The binder covers a patch of a mycobacterial anti-sigma factor antagonist where loops meet helices. The loops present two acidic side chains, a small alanine and an aromatic ring, while the helices add a threonine, an arginine and a cluster of nonpolar residues. The binder itself is a helical miniprotein of 94 residues that faces this surface with its second and third helices.

Target sequence: MSGKTHSEFACAAFGTDAATPPQPWESPTVRFTARWESSAAVVSAHGEIDASNANQLAEYVQRCTAHSGPVILDLRGVEFFGTSGFSALHTINVRCAGGGVQWSVVPSKAVSRLLRICDPDNTLPIAESVAAVRGEDRERAPLLQLVSQSR

Starting binder sequence: MSPIDEALAYYEEAVRAFREGRFRELKRVLRDLNTHVQYKVPDAIYKLSPVFDFFSALSAEALAARREEPRGMLNEALAILLEVREERRRRAGA

The predicted pose of the binder on its target:
Amino acid sequence: MSGKTHSEFACAAFGTDAATPPQPWESPTVRFTARWESSAAVVSAHGEIDASNANQLAEYVQRCTAHSGPVILDLRGVEFFGTSGFSALHTINVRCAGGGVQWSVVPSKAVSRLLRICDPDNTLPIAESVAAVRGEDRERAPLLQLVSQSR
Amino acid sequence: MSPIDEALAYYEEAVRAFREGRFRELKRVLRDLNTHVQYKVPDAIYKLSPVFDFFSALSAEALAARREEPRGMLNEALAILLEVREERRRRAGA
Repeated sequence: MSGKTHSEFACAAFGTDAATPPQPWESPTVRFTARWESSAAVVSAHGEIDASNANQLAEYVQRCTAHSGPVILDLRGVEFFGTSGFSALHTINVRCAGGGVQWSVVPSKAVSRLLRICDPDNTLPIAESVAAVRGEDRERAPLLQLVSQSR
Repeated sequence: MSPIDEALAYYEEAVRAFREGRFRELKRVLRDLNTHVQYKVPDAIYKLSPVFDFFSALSAEALAARREEPRGMLNEALAILLEVREERRRRAGA
């Protein structure tokens, strides 16, 4: 039905060409999913990130960087984030730099709290929203102008 | 009660869970301690990370099958919390 121009700019499932991203990764405490959007691969996490799953987060993101194009790591669903999670973000950052892959992370409150402790120099590429990274949300208002309407 | 004394209260709850063989509860209490440390005792987070990682990386069943390692890690956590309490008392007294 949809040709190349109708399919999203999707990376392949399991690292091949494709309309579908990698399969979700699940454990009792966390779920990782991915989707391809027109301008980026979006990896989402929901639950708790700790030493039981942080390595798997880094590996899951790595599968999404096998294709050319930026990666957005959406951690807004993360309710707990330990220092092993920060170590995973550092690993992702080093791998993306080495592979020439642009990436950013959208934190939850739990993630932001830990990053304030572990990344005080703001070395990781933090974004305020997935839409702000793509420039598509809020139609006319840049993300910066959203701060004037603090909730 | 001071933030470090609150952390020690979480620690006492964790020891109780360990002694009673309640390893799911032990993991939950230590996660809550981690959150408390992040909020109110951030100077301890890196010192406590090996302890937090040990208990989070293993399932409750794996923890239950072990003895000396979980006890040793809890003893390490106590030592760290007491050290941090002493450091904070020195700063407050200076």

All structures and binding outcomes described here are computed predictions, not measurements. Each mutant carries one replacement in the binder and is compared with the parent sequence, meaning the best design up to that point.

## Mutant 1: Y39N

Tyr39, on binder helix 2, lies against the target's Arg113 and forms a hydrogen bond with it. What happens when Y39N puts a short amide in place of the ring?

Result: The replacement is predicted to weaken binding greatly. Asn39 only grazes Arg113, probably because it is too short to lie alongside the arginine.

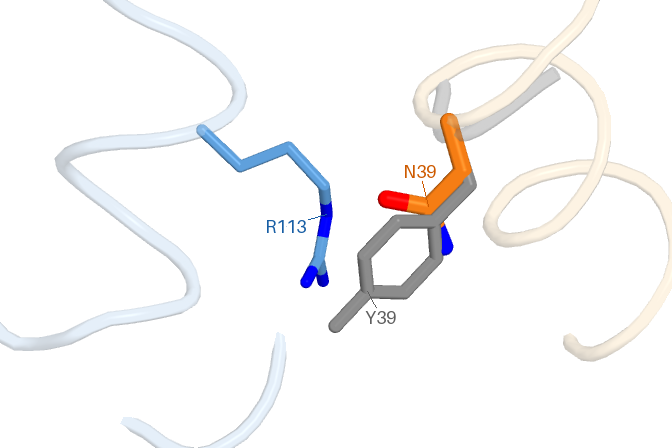
Y39N beside target Arg113, with the old side chain in gray, the new one in orange and target residues in blue. Each close-up shows one of several predicted models, with close polar atoms joined by dashes; the text follows the consensus of the predictions, so the two can differ.

## Mutant 2: Y46L

On binder helix 3, Tyr46 rests against the target's Cys118. How does Y46L, with its smaller nonpolar side chain, compare?

Result: The modelled interaction gets stronger, and Y46L joins the parent sequence. Leu46 makes only faint contact with target Thr83 and Cys118, and binder Gln38 loses a hydrogen bond to target Arg113. These contacts do not explain the gain.

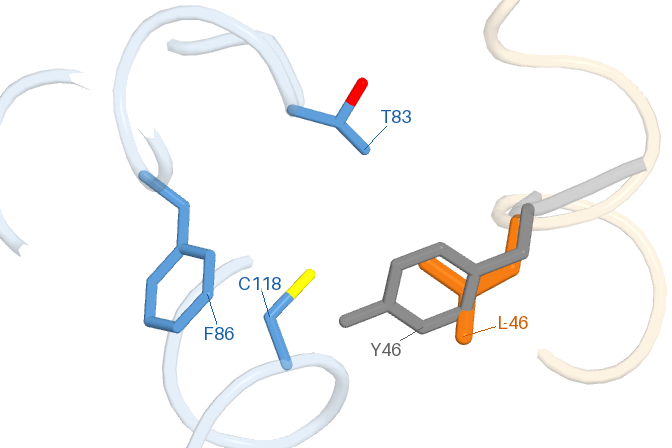
Y46L with target Thr83, Phe86 and Cys118.

## Mutant 3: Q38S

Gln38, on binder helix 2, hydrogen-bonds to the backbone of target Phe81 and sits against target Leu114. What does Q38S, which offers a small hydroxyl instead, do?

Result: This mutant is a far poorer predicted binder, with no reliable placement on the target. Serine can form hydrogen bonds, but it likely cannot reach the Phe81 backbone or cover Leu114.

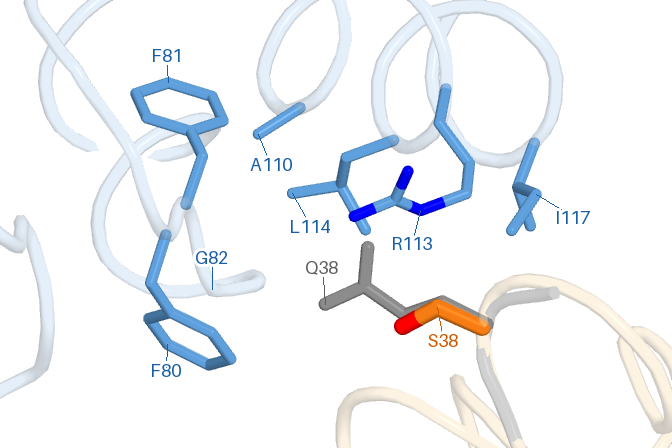
Q38S overlaid on the parent's pose, near target Phe81, Arg113 and Leu114.

## Mutant 4: Q38E

Q38E keeps the shape of the glutamine that meets target Phe81 and Leu114 but turns its amide into a carboxylate. How does the interface respond?

Result: The mutant is predicted to bind much worse, and its position on the target is uncertain. If the glutamine donates its hydrogen bond to a backbone carbonyl, a charged glutamate could not do the same, since it only accepts such bonds.

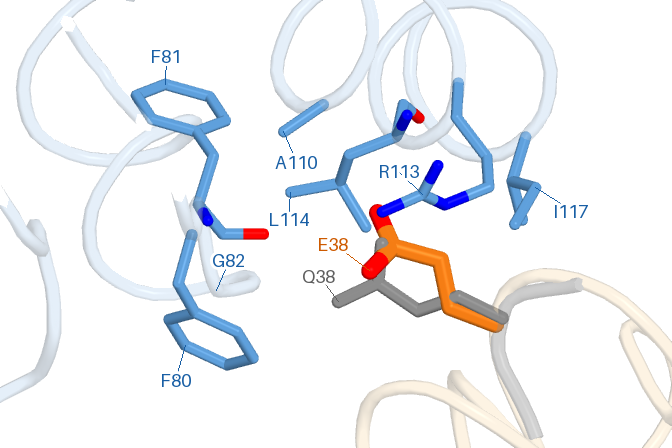
Q38E superimposed on the parent's pose, with target Phe81, Gly82 and Leu114 among its neighbors.

## Mutant 5: A57T

Ala57, on binder helix 3, touches Ala51 in a target loop. What follows when A57T introduces a larger, branched side chain?

Result: The modelled interaction gets weaker. Thr57 just brushes target Ala51 and Ser52, and binder Ser56 loses its hydrogen bond to the Ala51 backbone. The added bulk may disturb the close fit between helix and loop.

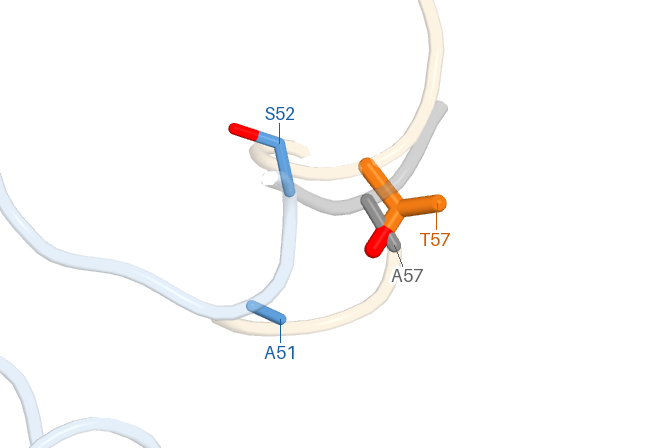
A57T opposite target Ala51 and Ser52.

## Mutant 6: D53Y

Asp53, one turn earlier on binder helix 3, also contacts target Ala51. What is the effect of D53Y, which exchanges the short acid for an aromatic ring?

Result: Predicted binding weakens sharply, and no dependable arrangement of the complex emerges. A plausible reason is that the helix passes too close to the loop to admit a tyrosine, although the lost charge could also matter.

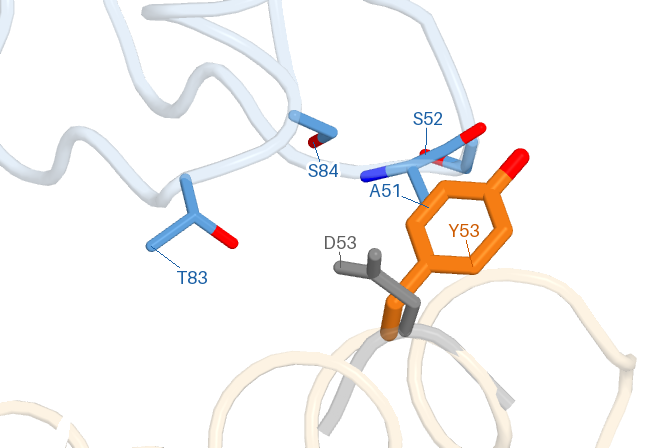
D53Y placed on the parent's pose, with target Ala51, Ser52, Thr83 and Ser84.

## Mutant 7: Q38D

Binder Gln38 reaches both the Phe81 backbone and Leu114 of the target. How does a shorter, acidic side chain fare in Q38D?

Result: It makes a much poorer predicted binder, whose contacts cannot be assigned with confidence. Aspartate probably combines the drawbacks of serine and glutamate, lacking both reach and a hydrogen bond donor.

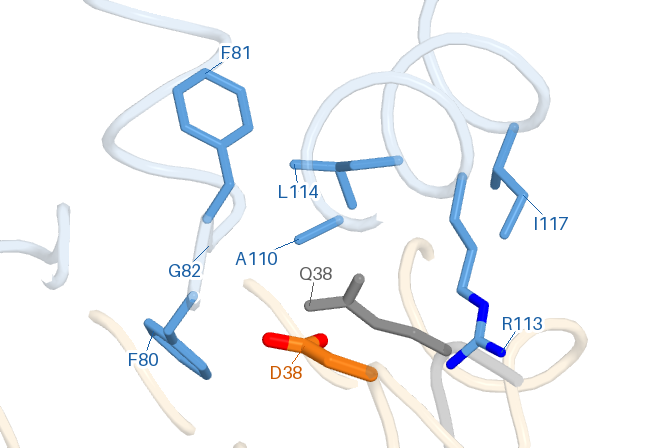
Q38D near target Phe80, Phe81, Arg113 and Leu114.

## Mutant 8: Q38W

Tryptophan has a broad nonpolar face and an NH group. What happens when Q38W puts it where the glutamine meets target Phe81 and Leu114?

Result: The modelled interaction gets far weaker, and the binder has no well-defined place on the target. The rigid ring is likely too bulky to bring its NH into position. Together, the variants at this position suggest that both the size and the amide of glutamine matter.

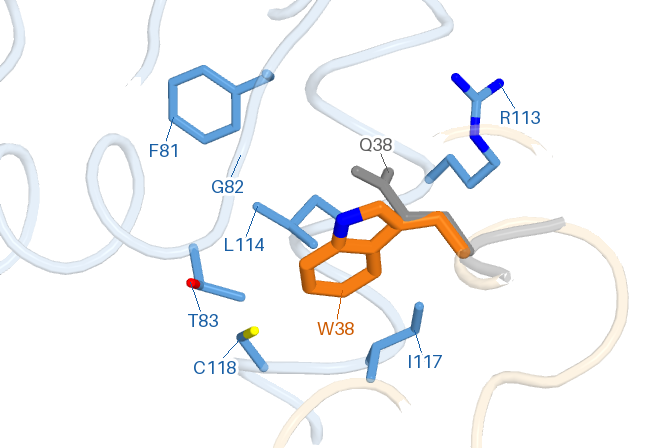
Q38W overlaid on the parent's pose, near target Phe81, Thr83, Leu114 and Ile117.

## Mutant 9: Y39Q

In the parent sequence, binder Tyr39 still leans on target Arg113, though without its original hydrogen bond. How does Y39Q, with a flexible amide side chain, compare?

Result: Y39Q is predicted to strengthen binding and is carried forward with Y46L. Gln39 stays against Arg113, and binder Gln38 regains its hydrogen bond to that arginine. Being one carbon longer than asparagine, glutamine may keep the contact while leaving Arg113 room to meet Gln38. The comparison is imperfect, because Y39N is made in a parent without Y46L.

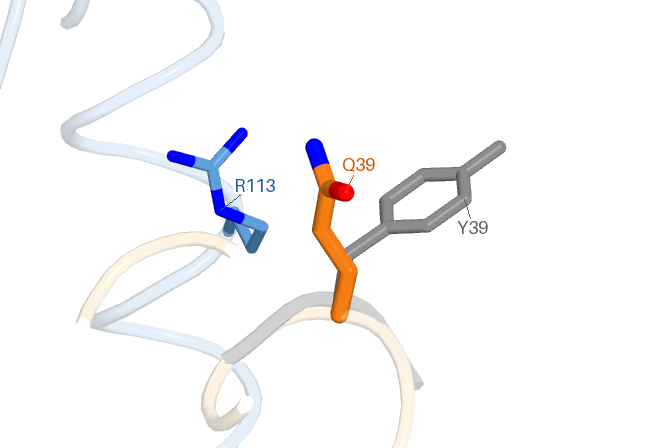
Y39Q next to target Arg113.

## Mutant 10: N34Y

Asn34, on binder helix 2, lies against the target's Phe80. What comes of N34Y, which sets a second aromatic ring there?

Result: The mutant is predicted to bind far worse. Tyr34 still contacts Phe80, but binder Ala57 loses its contact with target Ala51. The larger ring may shift the binder enough to loosen helix 3.

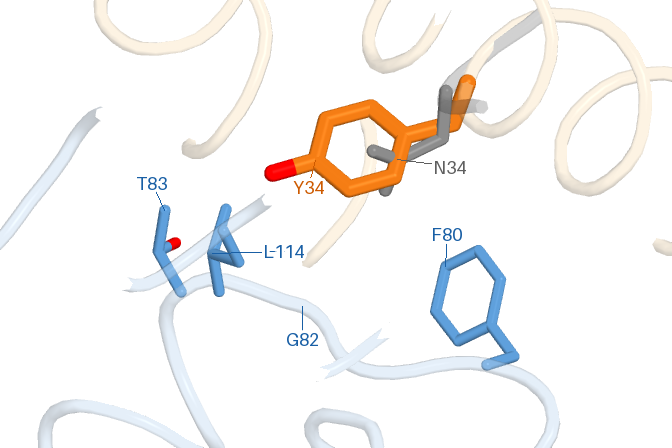
N34Y with target Phe80, Gly82, Thr83 and Leu114.

## Mutant 11: N34S

N34S puts a smaller polar residue in place of the same asparagine beside target Phe80. What does this change do?

Result: Predicted binding is much weaker. Ser34 keeps the Phe80 contact, while binder Ser49 loses its hydrogen bond to target Thr83. Since both a larger and a smaller residue cost a contact on helix 3, Asn34 may help set how the whole binder sits.

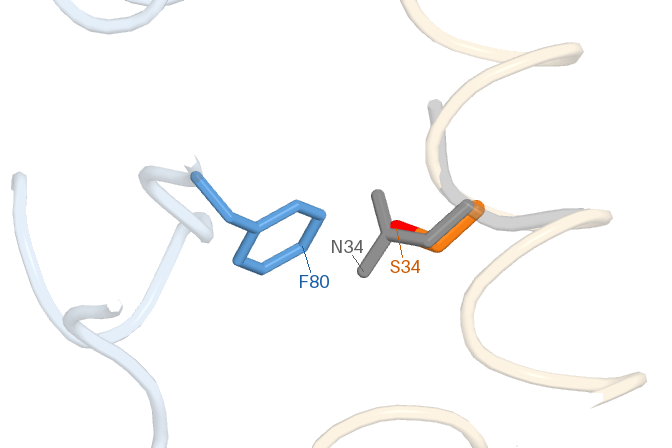
N34S beside target Phe80.

## Mutant 12: I45L

Ile45, on binder helix 3, makes a nonpolar contact with target Ile117. What is the effect of I45L, which keeps the side chain's volume but moves its branch point?

Result: This mutant is a better predicted binder, so the parent sequence becomes Y39Q+I45L+Y46L. Leu45 retains the Ile117 contact and also rests against target Thr83. Branching farther from the backbone seems to let it bridge the two.

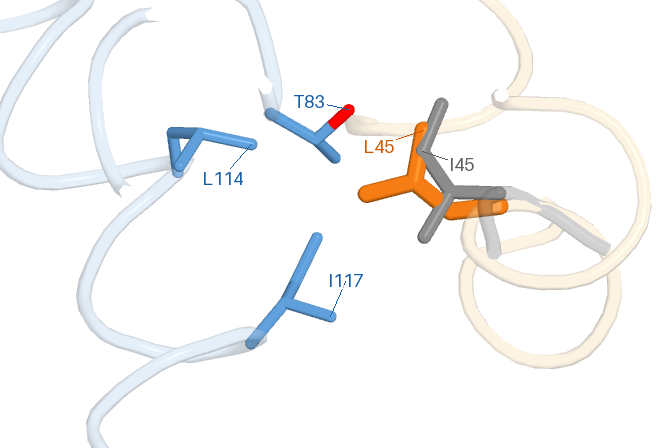
I45L among target Thr83, Leu114 and Ile117.

## Mutant 13: L45Y

Binder Leu45 now spans target Thr83 and Ile117. What happens when L45Y brings in a longer, aromatic side chain?

Result: The modelled interaction gets much weaker, leaving the binder's orientation in doubt. A space that accepts isoleucine and leucine is probably too tight for tyrosine, or poorly suited to its hydroxyl.

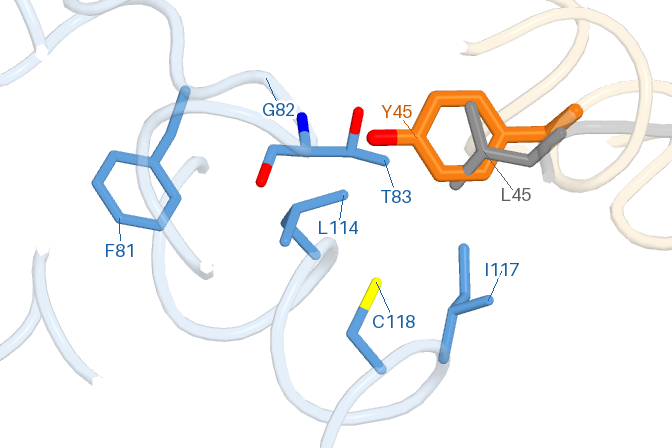
L45Y superimposed on the parent's pose, near target Thr83, Leu114, Ile117 and Cys118.

## Mutant 14: R31G

Arg31, on binder helix 2, forms a salt bridge with target Glu48 and lies along target Phe80. How does R31G, which removes the side chain, fare?

Result: R31G is predicted to weaken binding severely, and no trustworthy complex is obtained. Glycine can supply neither side-chain contact and also tends to destabilize helices, so several effects may contribute.

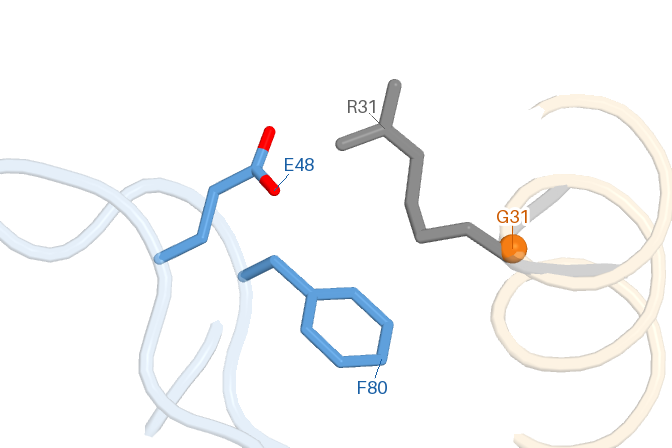
R31G placed on the parent's pose, with target Glu48 and Phe80.

## Mutant 15: R31V

R31V exchanges the same arginine, the partner of target Glu48 and Phe80, for a compact nonpolar residue. What is the outcome?

Result: The mutant is predicted to bind far worse and cannot be placed reliably. Valine, like glycine, is short, uncharged and a weaker helix former than arginine. Both results fit a need for length and positive charge, though they do not separate these factors.

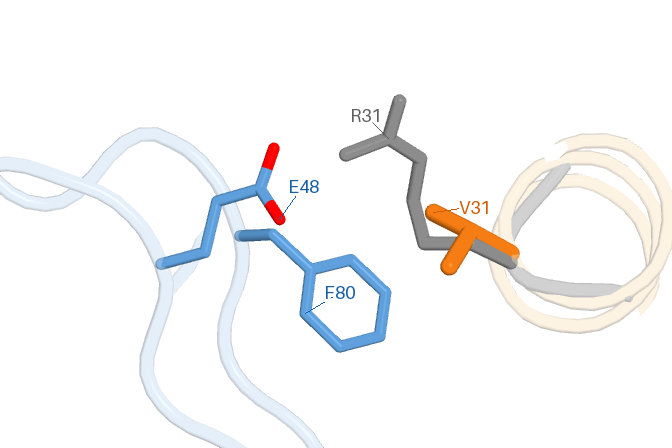
R31V overlaid on the parent's pose, facing target Glu48 and Phe80.

## Mutant 16: A92R

Ala92, on helix 5 near the binder's C terminus, has no consistent contact with the target. What does the added positive charge of A92R do?

Result: Predicted binding is essentially unchanged, and the replacement is not kept. Arg92 likewise finds no lasting partner, presumably because it lies away from the interface.

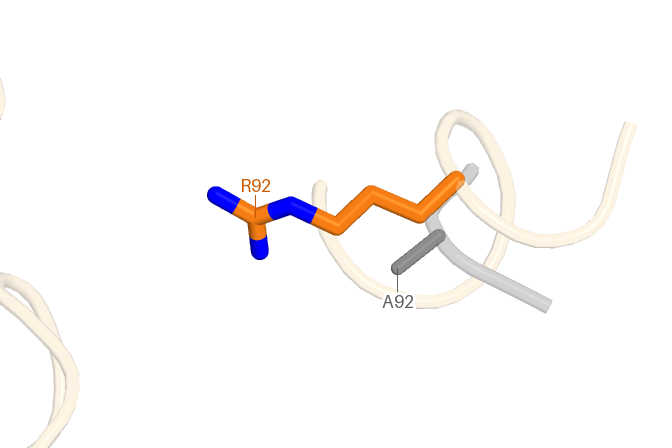
A92R, with no target residue near enough to show.

## Mutant 17: M73R

Met73, also on binder helix 5, makes no sustained contact with the target. How does M73R, a change from nonpolar to charged, compare?

Result: The modelled interaction stays about the same, and the parent sequence keeps Met73. Arg73 gains no regular contact, so this position too appears to be outside the binding surface.

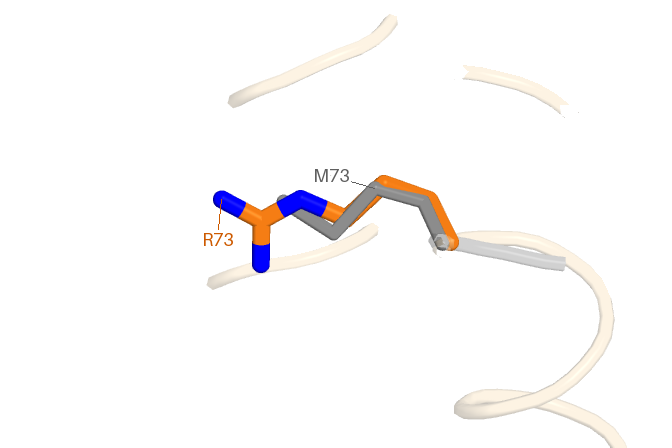
M73R, with no target residue within drawing range.

## Mutant 18: S56K

Ser56, on binder helix 3, sits against the target's acidic Asp50. What happens when S56K puts a long, positively charged side chain there?

Result: The mutant is a far poorer predicted binder, with no clear binding arrangement. Although lysine could in principle pair with Asp50, there is probably too little room for it so close to the loop.

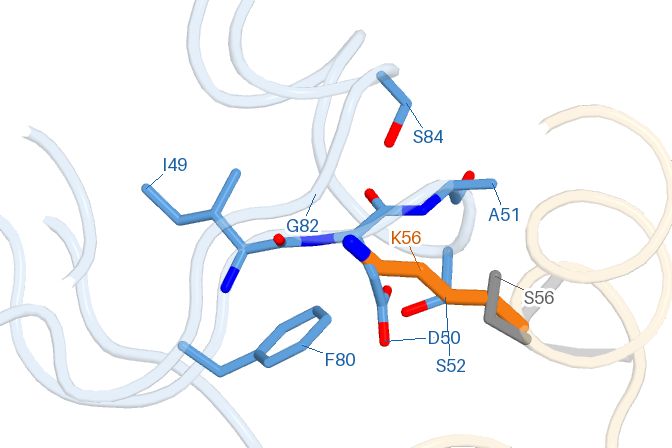
S56K superimposed on the parent's pose, near target Asp50, Ala51, Ser52 and Phe80.

## The resulting design

The best design in the series is Y39Q+I45L+Y46L. It is predicted to bind far better than the starting sequence, and its interface is modelled with confidence.

Final binder sequence: MSPIDEALAYYEEAVRAFREGRFRELKRVLRDLNTHVQQKVPDALLKLSPVFDFFSALSAEALAARREEPRGMLNEALAILLEVREERRRRAGA

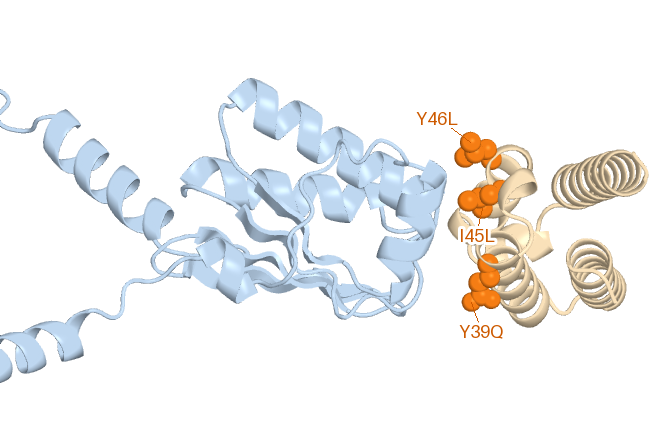
The whole final complex, with the target in pale blue, the binder in pale orange and the side chains of Y39Q+I45L+Y46L as orange spheres.

## What the target wants from a binder

On binder helix 2, the predictions favor a long, positive Arg31 that pairs with target Glu48 and, together with a medium-sized Asn34, covers target Phe80. They also favor glutamine at position 38, where it hydrogen-bonds to the target's Phe81 backbone and Arg113 while lying against Leu114 and Ile117. Beside it, Gln39 suits target Arg113 better than tyrosine does, whereas asparagine seems too short.

On binder helix 3, the predictions favor leucine at positions 45 and 46. Leu45 bridges target Thr83 and Ile117, while the benefit of Leu46 has no evident explanation in its contacts. Binder Pro42 touches target Ile117 and binder Ser49 hydrogen-bonds to target Thr83, but neither is varied here. Facing the target's Asp50 and Ala51, the compact Asp53, Ser56 and Ala57 each fare better than the one larger residue tried.

The changes to avoid, by these predictions, are aromatic bulk at binder positions 34, 38, 45 and 53, shorter side chains at 31, 34 and 38, an acid at 38, and larger residues at 56 and 57. Arginine at position 73 or 92, away from the interface, makes little predicted difference.